# Fitting a nanobody to a greasy helix with a charged tail

A binding site that puts hydrophobic side chains beside charged ones poses two problems at once. A binder has to cover the greasy surface closely, yet avoid burying any charge without a partner. The site here, a short helix and a charged tail, belongs to an HTH MerR-type domain-containing protein from an unclassified Chloroflexota bacterium, and the sequence may represent just one domain.

Target sequence: MTQPVEPGHGSSPSQTILGKYTMSVTVTMTGVYAHRIRRFEQFGLLSPCRSKAGQRLYSDPEVEMIKEIARLEKEGANLAGIKLILAMRRGERE

Starting nanobody (VHH): EVQLVESGGGLVQPGGSLRLSCAASGFTFSSYDMSWVRQAPGKGLEWVSYISDNGSETNYADSVKGRFTISRDNSKNTLYLQMNSLRAEDTASYYCARNPDSPDGKAVWGQGTLVTVSS

Computed backbone of the complex, before any changes:
Amino acid sequence: MTQPVEPGHGSSPSQTILGKYTMSVTVTMTGVYAHRIRRFEQFGLLSPCRSKAGQRLYSDPEVEMIKEIARLEKEGANLAGIKLILAMRRGERE
Amino acid sequence: EVQLVESGGGLVQPGGSLRLSCAASGFTFSSYDMSWVRQAPGKGLEWVSYISDNGSETNYADSVKGRFTISRDNSKNTLYLQMNSLRAEDTASYYCARNPDSPDGKAVWGQGTLVTVSS
Repeated sequence: MTQPVEPGHGSSPSQTILGKYTMSVTVTMTGVYAHRIRRFEQFGLLSPCRSKAGQRLYSDPEVEMIKEIARLEKEGANLAGIKLILAMRRGERE
Repeated sequence: EVQLVESGGGLVQPGGSLRLSCAASGFTFSSYDMSWVRQAPGKGLEWVSYISDNGSETNYADSVKGRFTISRDNSKNTLYLQMNSLRAEDTASYYCARNPDSPDGKAVWGQGTLVTVSS
């Protein structure tokens, strides 16, 4: 049963993955500042759910994605390059 | 039909140089940022370099900085990668890729050209 994984509050309605972590917890778990995480979201790399109070809630896969995006940035990729790499890994084309 | 066709790959010795080209068609080349991405045999994709639509901004992976130079000629719809001081670890298929121009956009990439660095 995936009731806690209800996708209805995020910008990714096809997912059933439960948002678990607030921004502050996510910062602690990933070591990535909130400003950078918000920038990842603005760029379309993340689609966290929202609580009823409007707080972002990040899932376990999203925590892992944040870590991977930060690693790629540390290697010199900009966000456009990271988005490209992630799309190519998924096999997505226009 | 949008197409990206890479060329210029081949066998080269360590320390050598090679220039890759990518011919673009089916879209307005000058409106898109472009990248080179590579994949070593049996390994994952590695982003290599980026160039903005007008060429004013370039970025490189740390592994290639100082050795590789990305460039473009918008009048010829062509993207280039000059690769100098090649090493065995640069052995890979090199893909020309059109970066998405929005957060929701999708990528386009070619079939790749193989570069083998070996004595």

Every structure and outcome below came from computation, and none was measured in an experiment. Residues are numbered sequentially along each chain, not by an antibody scheme. Each trial altered the best design so far, called the incumbent, and was compared with it.

At the start, the nanobody's framework residues V37, L45, W47, Y95 and W109 covered the target's hydrophobic patch of L84, I85 and M88. The CDR3 loop ran past target K83 and the tail ending at E94.

## CDR3 along the helix and tail

Trial 1 swapped G to D at position 105 and A to Y at position 107. The glycine had grazed target K83, while the alanine lay lightly against target L84, A87 and the tail. The result was a large predicted loss, with no reliable binding pose. Tyrosine may have been too big for that recess, although the aspartate could have contributed.

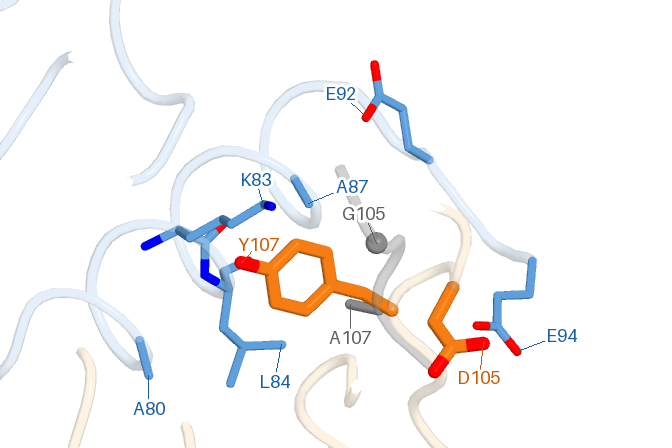
G to D at 105 and A to Y at 107, laid onto the earlier pose near target K83, L84, A87 and E94, with old side chains gray, new ones orange and target residues blue. In every panel, a dashed line is a polar contact in that particular model; some don't hold up in repeat predictions, and the text doesn't count them.

In trial 2, S to Q at position 102 came with V to N at position 108. The serine's backbone had hydrogen-bonded to target K83, and the valine had brushed target E94. The modelled interaction held steady. Q102 kept the bond, as a backbone contact allows, and N108 settled against target R93.

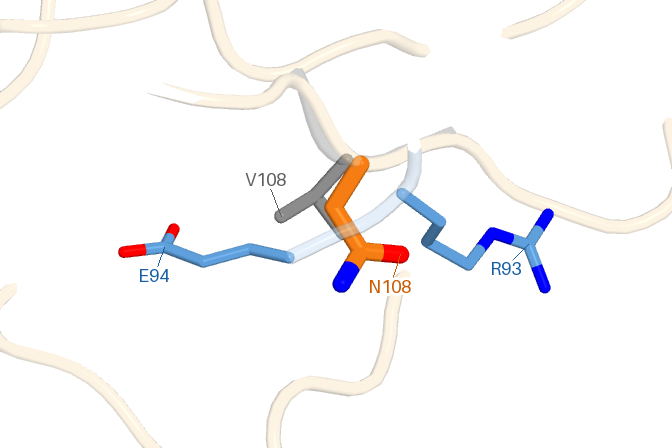
V to N at 108, with target R93 and E94.

Trial 3 made N to I at position 99, which had hydrogen-bonded to the backbone of target A80, and D to R at position 104, which had just reached target K83. Predicted binding was about the same. I99 rested on target A80 and L84, and new backbone bonds formed to target K83 and E92. However, R104 approached the like-charged target R90, and binder N59 lost its bond to target N78, so the effects may have cancelled.

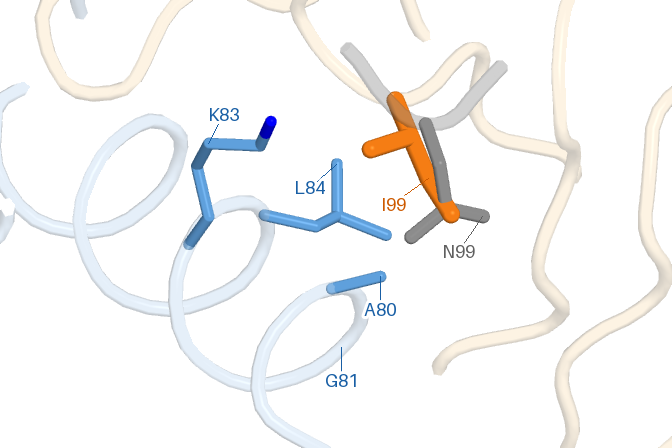
N to I at 99, with target A80, K83 and L84.

Trial 4 combined N to D at position 99, the partner of target A80, with K to R at position 106, which had lain along target R93 and E94. This variant was expected to be a far weaker binder, and no dependable pose emerged. Aspartate cannot donate a hydrogen bond and would bring a charge close to target L84, but the arginine could equally have been responsible.

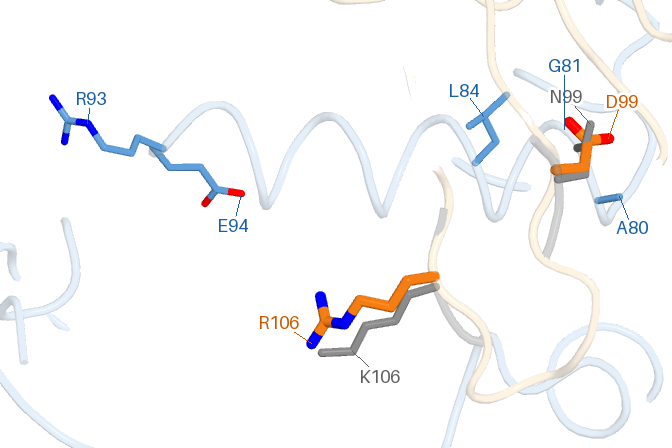
N to D at 99 and K to R at 106, with target A80, L84, R93 and E94.

Trial 5 changed the same asparagine beside target A80 on its own, N to H at position 99. There was no appreciable predicted change. H99 leaned on target A80 and L84, while binder V37 lost touch with target L84 and binder P100 with target K83. The original hydrogen bond was apparently replaceable by packing.

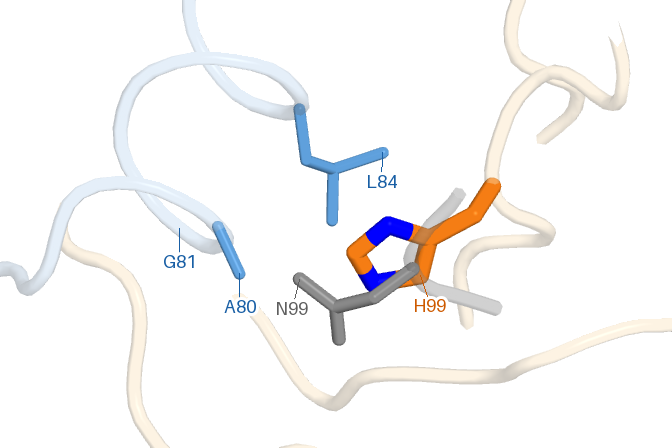
N to H at 99, with target A80, G81 and L84.

Trial 6 swapped R to S at position 98 and P to L at position 103. The arginine had formed a salt bridge with target E94, and the proline had touched target F43 and bonded through its backbone to target K83. The modelled interaction stayed level. S98 only skimmed target L84, and L103 met target G44. The lost salt bridge may have been worth little, as is common for exposed ion pairs.

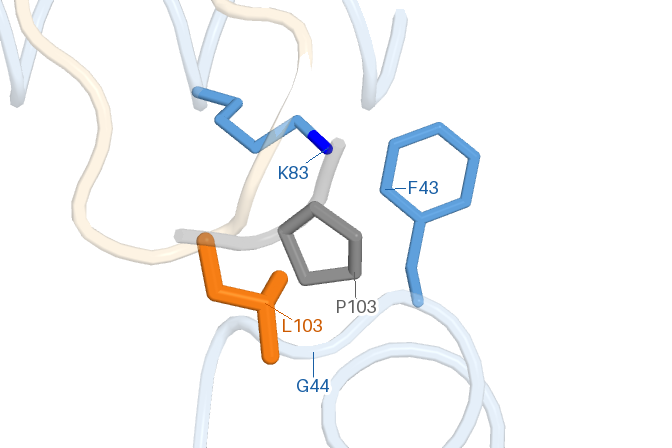
P to L at 103, with the old binder laid onto the new pose near target F43, G44 and K83.

Trial 7 tested G to E at position 105, where glycine had made slight contact with target K83. The variant was expected to bind much like the incumbent. E105 sat near the like-charged target E94, and binder V37 slipped off target L84. An acid was therefore tolerable here, which cast more suspicion on the tyrosine in trial 1.

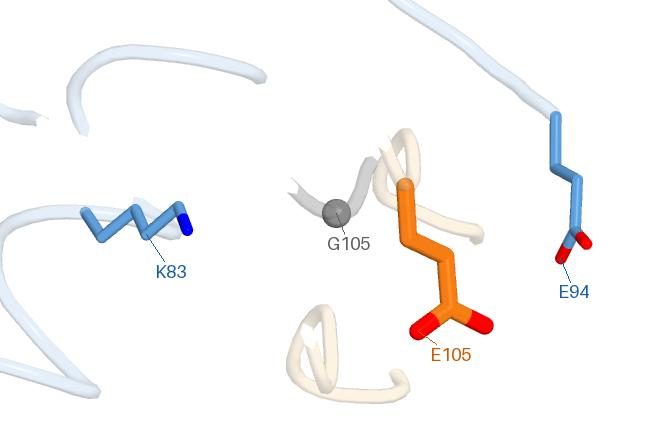
G to E at 105, with target K83 and E94.

Trial 8 paired N to D at position 99, next to target A80, with K to L at position 106, next to target R93 and E94. The modelled interaction became much weaker, and the pose was uncertain. Aspartate was common to this trial and trial 4, but both also removed the lysine, so the cause stayed unresolved.

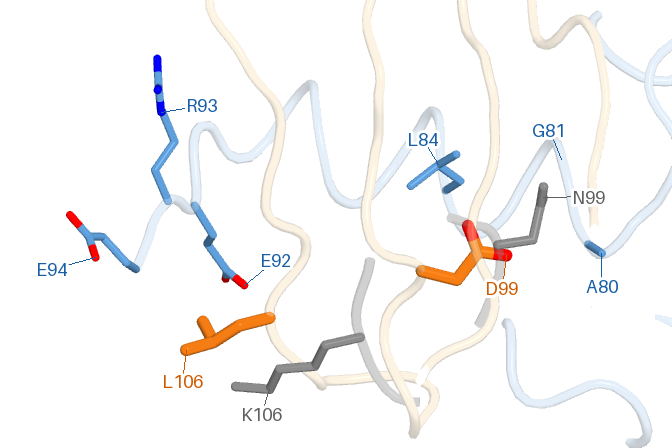
N to D at 99 and K to L at 106, with target A80, L84, R93 and E94.

In trial 9, the swaps were R to N at position 98, the salt-bridge partner of target E94, and P to N at position 100, which had rested on target K83. A predicted loss followed. N98 scarcely reached target L84 and N100 made no lasting contact, although binder N99 now pressed on target L84. Because trial 6 had tolerated losing the arginine, the missing proline was the likelier cause.

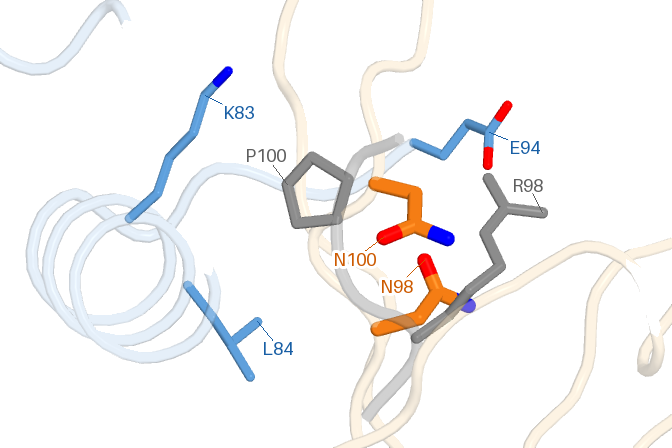
R to N at 98 and P to N at 100, with target K83, L84 and E94.

## CDR2 and the margins of the interface

Trial 10 made Y to G at position 50 in CDR2, where tyrosine had covered target A80, and P to T at position 103, which had contacted target F43 and K83. The variant was expected to be a stronger binder, and it replaced the starting design as the incumbent. Neither new residue held a steady contact, and binder N99 lost its bond to target A80. Removing the bulky ring may have let the helix seat better, but the contacts did not explain the gain and neither swap was tested alone.

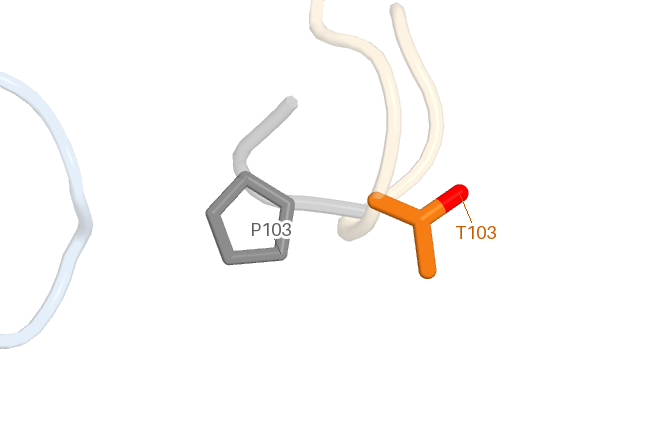
P to T at 103, with the old binder laid onto the new pose and no target residue close enough to draw.

Trial 11 trimmed V to A at position 108, a residue at the fringe of target E94. The modelled interaction grew stronger, and the swap was carried forward. A108 had no consistent target contact, so the benefit was probably indirect. A smaller side chain may have helped the neighboring backbone lie against the tail, since binder A107 in this design formed a backbone-to-backbone hydrogen bond with target E94.

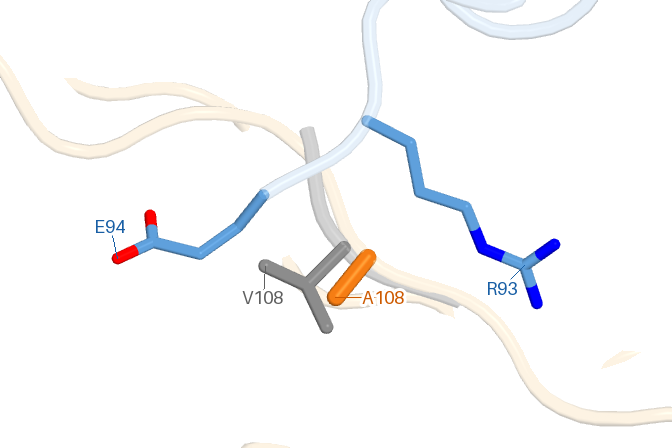
V to A at 108, with target R93 and E94.

Trial 12 introduced D to P at position 104, which by then had no regular contact with the target. Predicted binding was essentially unchanged, and the incumbent stayed. P104 also stood clear, while binder T103 reached target G44 and hydrogen-bonded to target K83. The extra contacts brought no evident benefit.

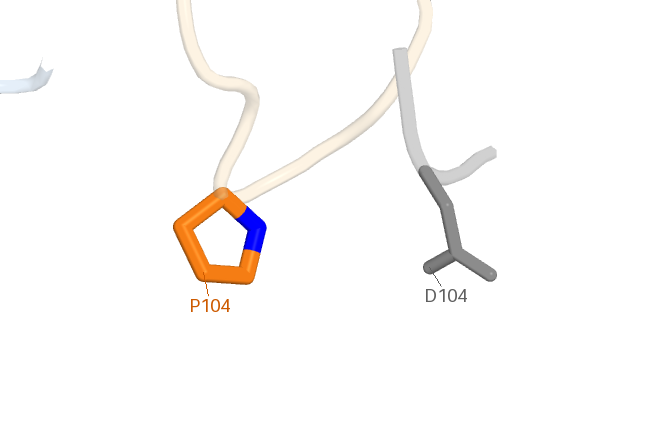
D to P at 104, with the old binder laid onto the new pose and no target residue close enough to draw.

## The two ends of CDR3

Trial 13 swapped P to D at position 100, which had packed against target K83 and L84, and A to G at position 107, the backbone partner of target E94. The predicted loss was large. D100 merely grazed target K83, although G107 kept its bond and binder W47 and W109 picked up target G76 and A87, respectively. Both swaps removed nonpolar surface and probably loosened the loop.

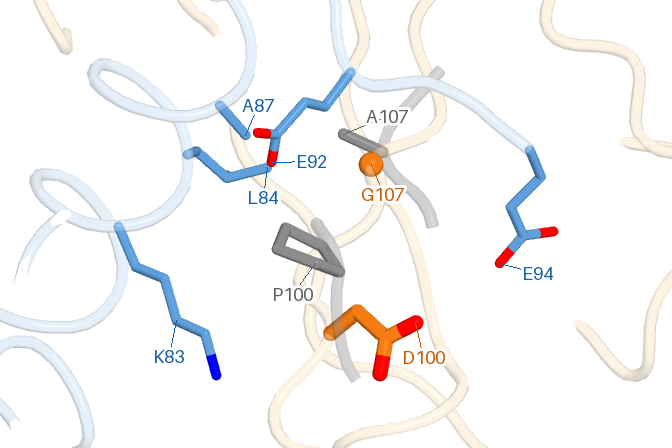
P to D at 100 and A to G at 107, with target K83, L84, A87 and E94.

Trial 14 placed A to F at position 97, where the alanine's methyl group had met target L84. This variant was expected to be a much weaker binder, and it had no trustworthy pose. As a lone swap, it gave direct evidence about this position: there was probably no room for a ring.

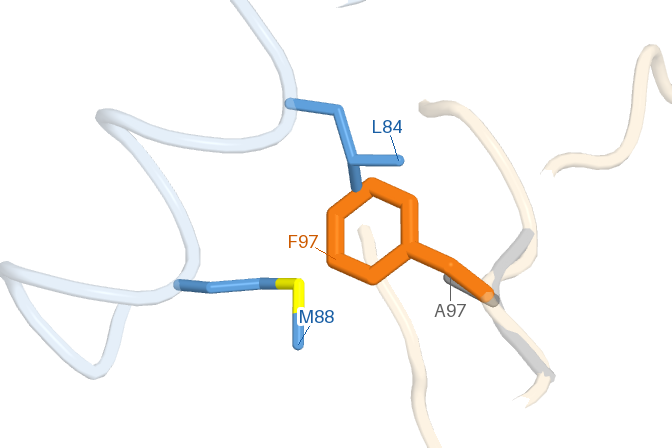
A to F at 97, laid onto the earlier pose near target L84 and M88.

Trial 15 joined A to W at position 97, against target L84, with A to Y at position 107, bonded to target E94. The modelled interaction weakened sharply, again leaving the pose undetermined. Crowding at either position would fit trials 1 and 14.

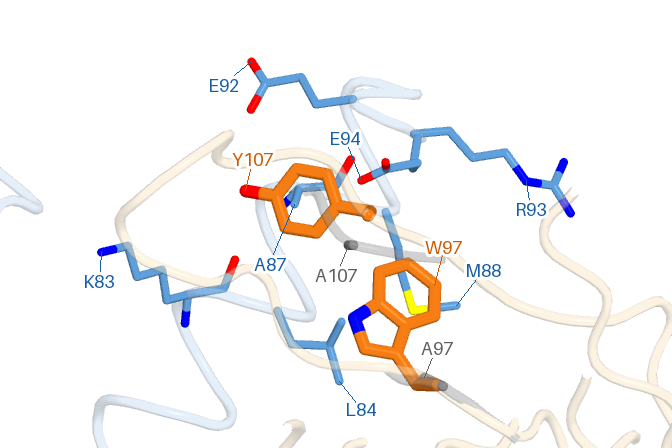
A to W at 97 and A to Y at 107, laid onto the earlier pose near target L84, A87, M88 and E94.

Trial 16 made K to P at position 106 and A to P at position 107. Both old residues had bonded to target E94 through their backbones, and the lysine had also lain along target R93. A large predicted loss resulted. P106 touched target E94 and P107 touched target A87, but both bonds vanished. Binder V2 gained contact with target E94, while binder W47 left target N78. Proline has no backbone NH to donate, which likely disrupted pairing with the tail.

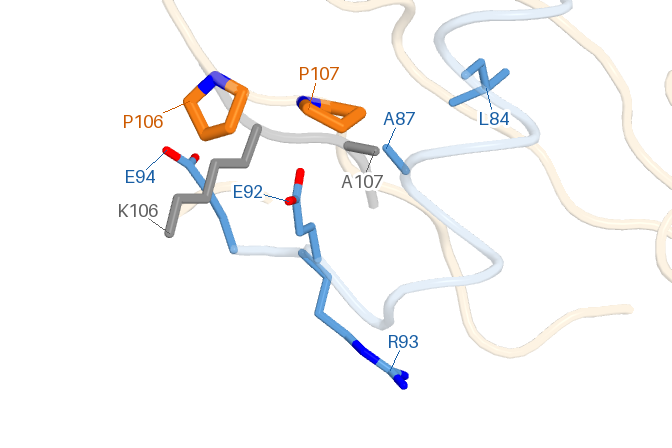
K to P at 106 and A to P at 107, with target A87, R93 and E94.

## The CDR3 tip and its flanks

Trial 17 combined T to P at position 103 with D to P at position 104, neither of which had been in steady contact with the target. The pair gave a predicted gain and became the incumbent. The prolines remained clear of the target, but binder D101 now packed against target K83 and formed a salt bridge with it. Since P104 alone had changed little, restoring P103 beside it plausibly stiffened the turn and aimed the aspartate at the lysine.

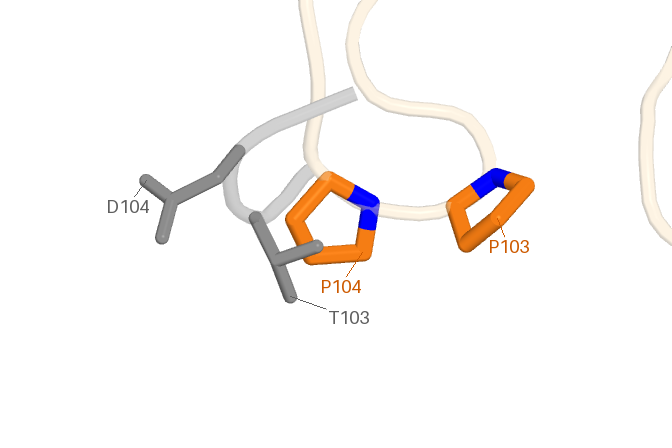
T to P at 103 and D to P at 104, with the old binder laid onto the new pose and no target residue close enough to draw.

Trial 18 swapped N to H at position 99, then in light contact with target A80 and L84, and D to H at position 101, the partner of target K83. The modelled interaction got weaker. H99 packed against target A80 and L84, but H101 made no stable contact, and binder V37, W47 and P100 lost target L84, N78 and K83, respectively. Histidine at 99 had been harmless in an earlier design, which pointed toward the broken salt bridge.

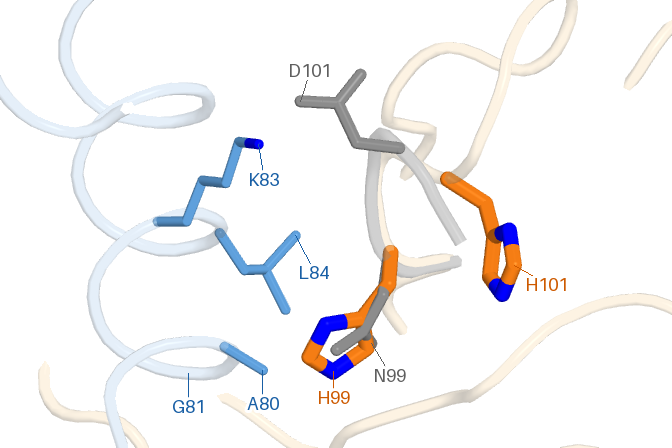
N to H at 99 and D to H at 101, with target A80, K83 and L84.

Trial 19 brought together A to V at position 97, on target L84, and K to R at position 106, beside target R93 and E94. The variant was expected to be a far weaker binder, with no credible pose. Even valine may have overfilled position 97, but arginine at 106 had also featured in an earlier loss.

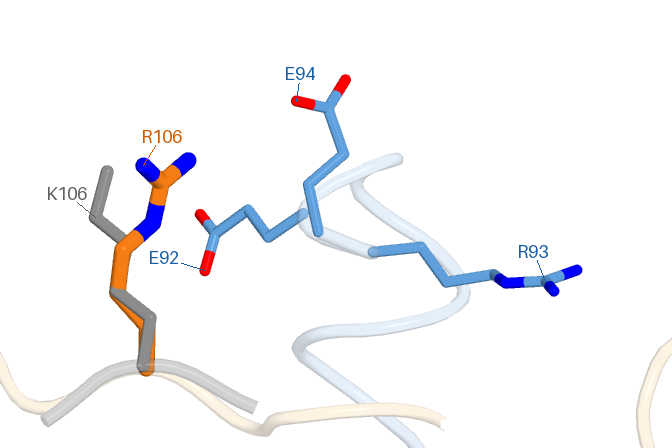
K to R at 106, with target E92, R93 and E94.

## What this target wants from a binder

The best design came from trial 17 and was expected to be a much stronger binder than the start, with a confidently modelled interface. It kept Y to G at position 50, D to P at position 104 and V to A at position 108, while position 103 had returned to proline.

Final nanobody: EVQLVESGGGLVQPGGSLRLSCAASGFTFSSYDMSWVRQAPGKGLEWVSGISDNGSETNYADSVKGRFTISRDNSKNTLYLQMNSLRAEDTASYYCARNPDSPPGKAAWGQGTLVTVSS

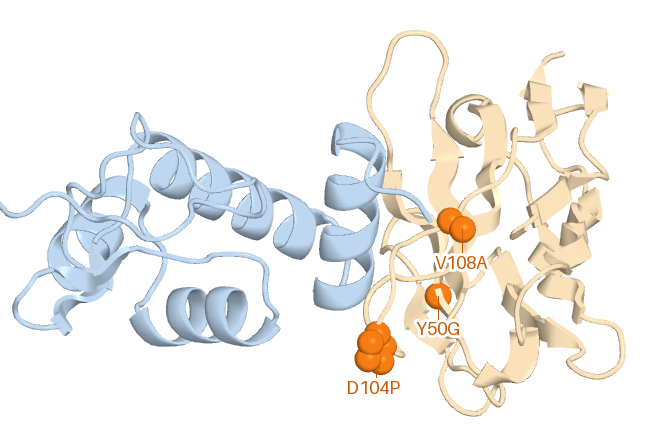
The whole final complex, with the target pale blue, the binder pale orange and side chains that differ from the start shown as orange spheres.

The predictions favored a hydrophobic framework face over the target's helix. Binder V37, L45, W47, Y95 and W109 covered target I85, M88 and their neighbors, and binder N59 hydrogen-bonded to target N78, although none of these positions was varied.

In CDR3, the predictions favored a small alanine at 97 against target L84, proline at 100 over target K83 and L84, and an acid at 101 for target K83, apparently positioned by prolines at 103 and 104. Along the tail, they favored K106 and an A107 backbone free to bond with target E94. Small residues at 50 and 108 accompanied the predicted gains, while positions 98, 102 and 105 appeared more forgiving.

The clearest thing to avoid was bulk at binder position 97. Aspartate at 99 and every replacement at 100, 106 or 107 also came with predicted losses, though only in paired swaps. Overall, the modelled site preferred a close fit and a well-shaped loop to larger side chains.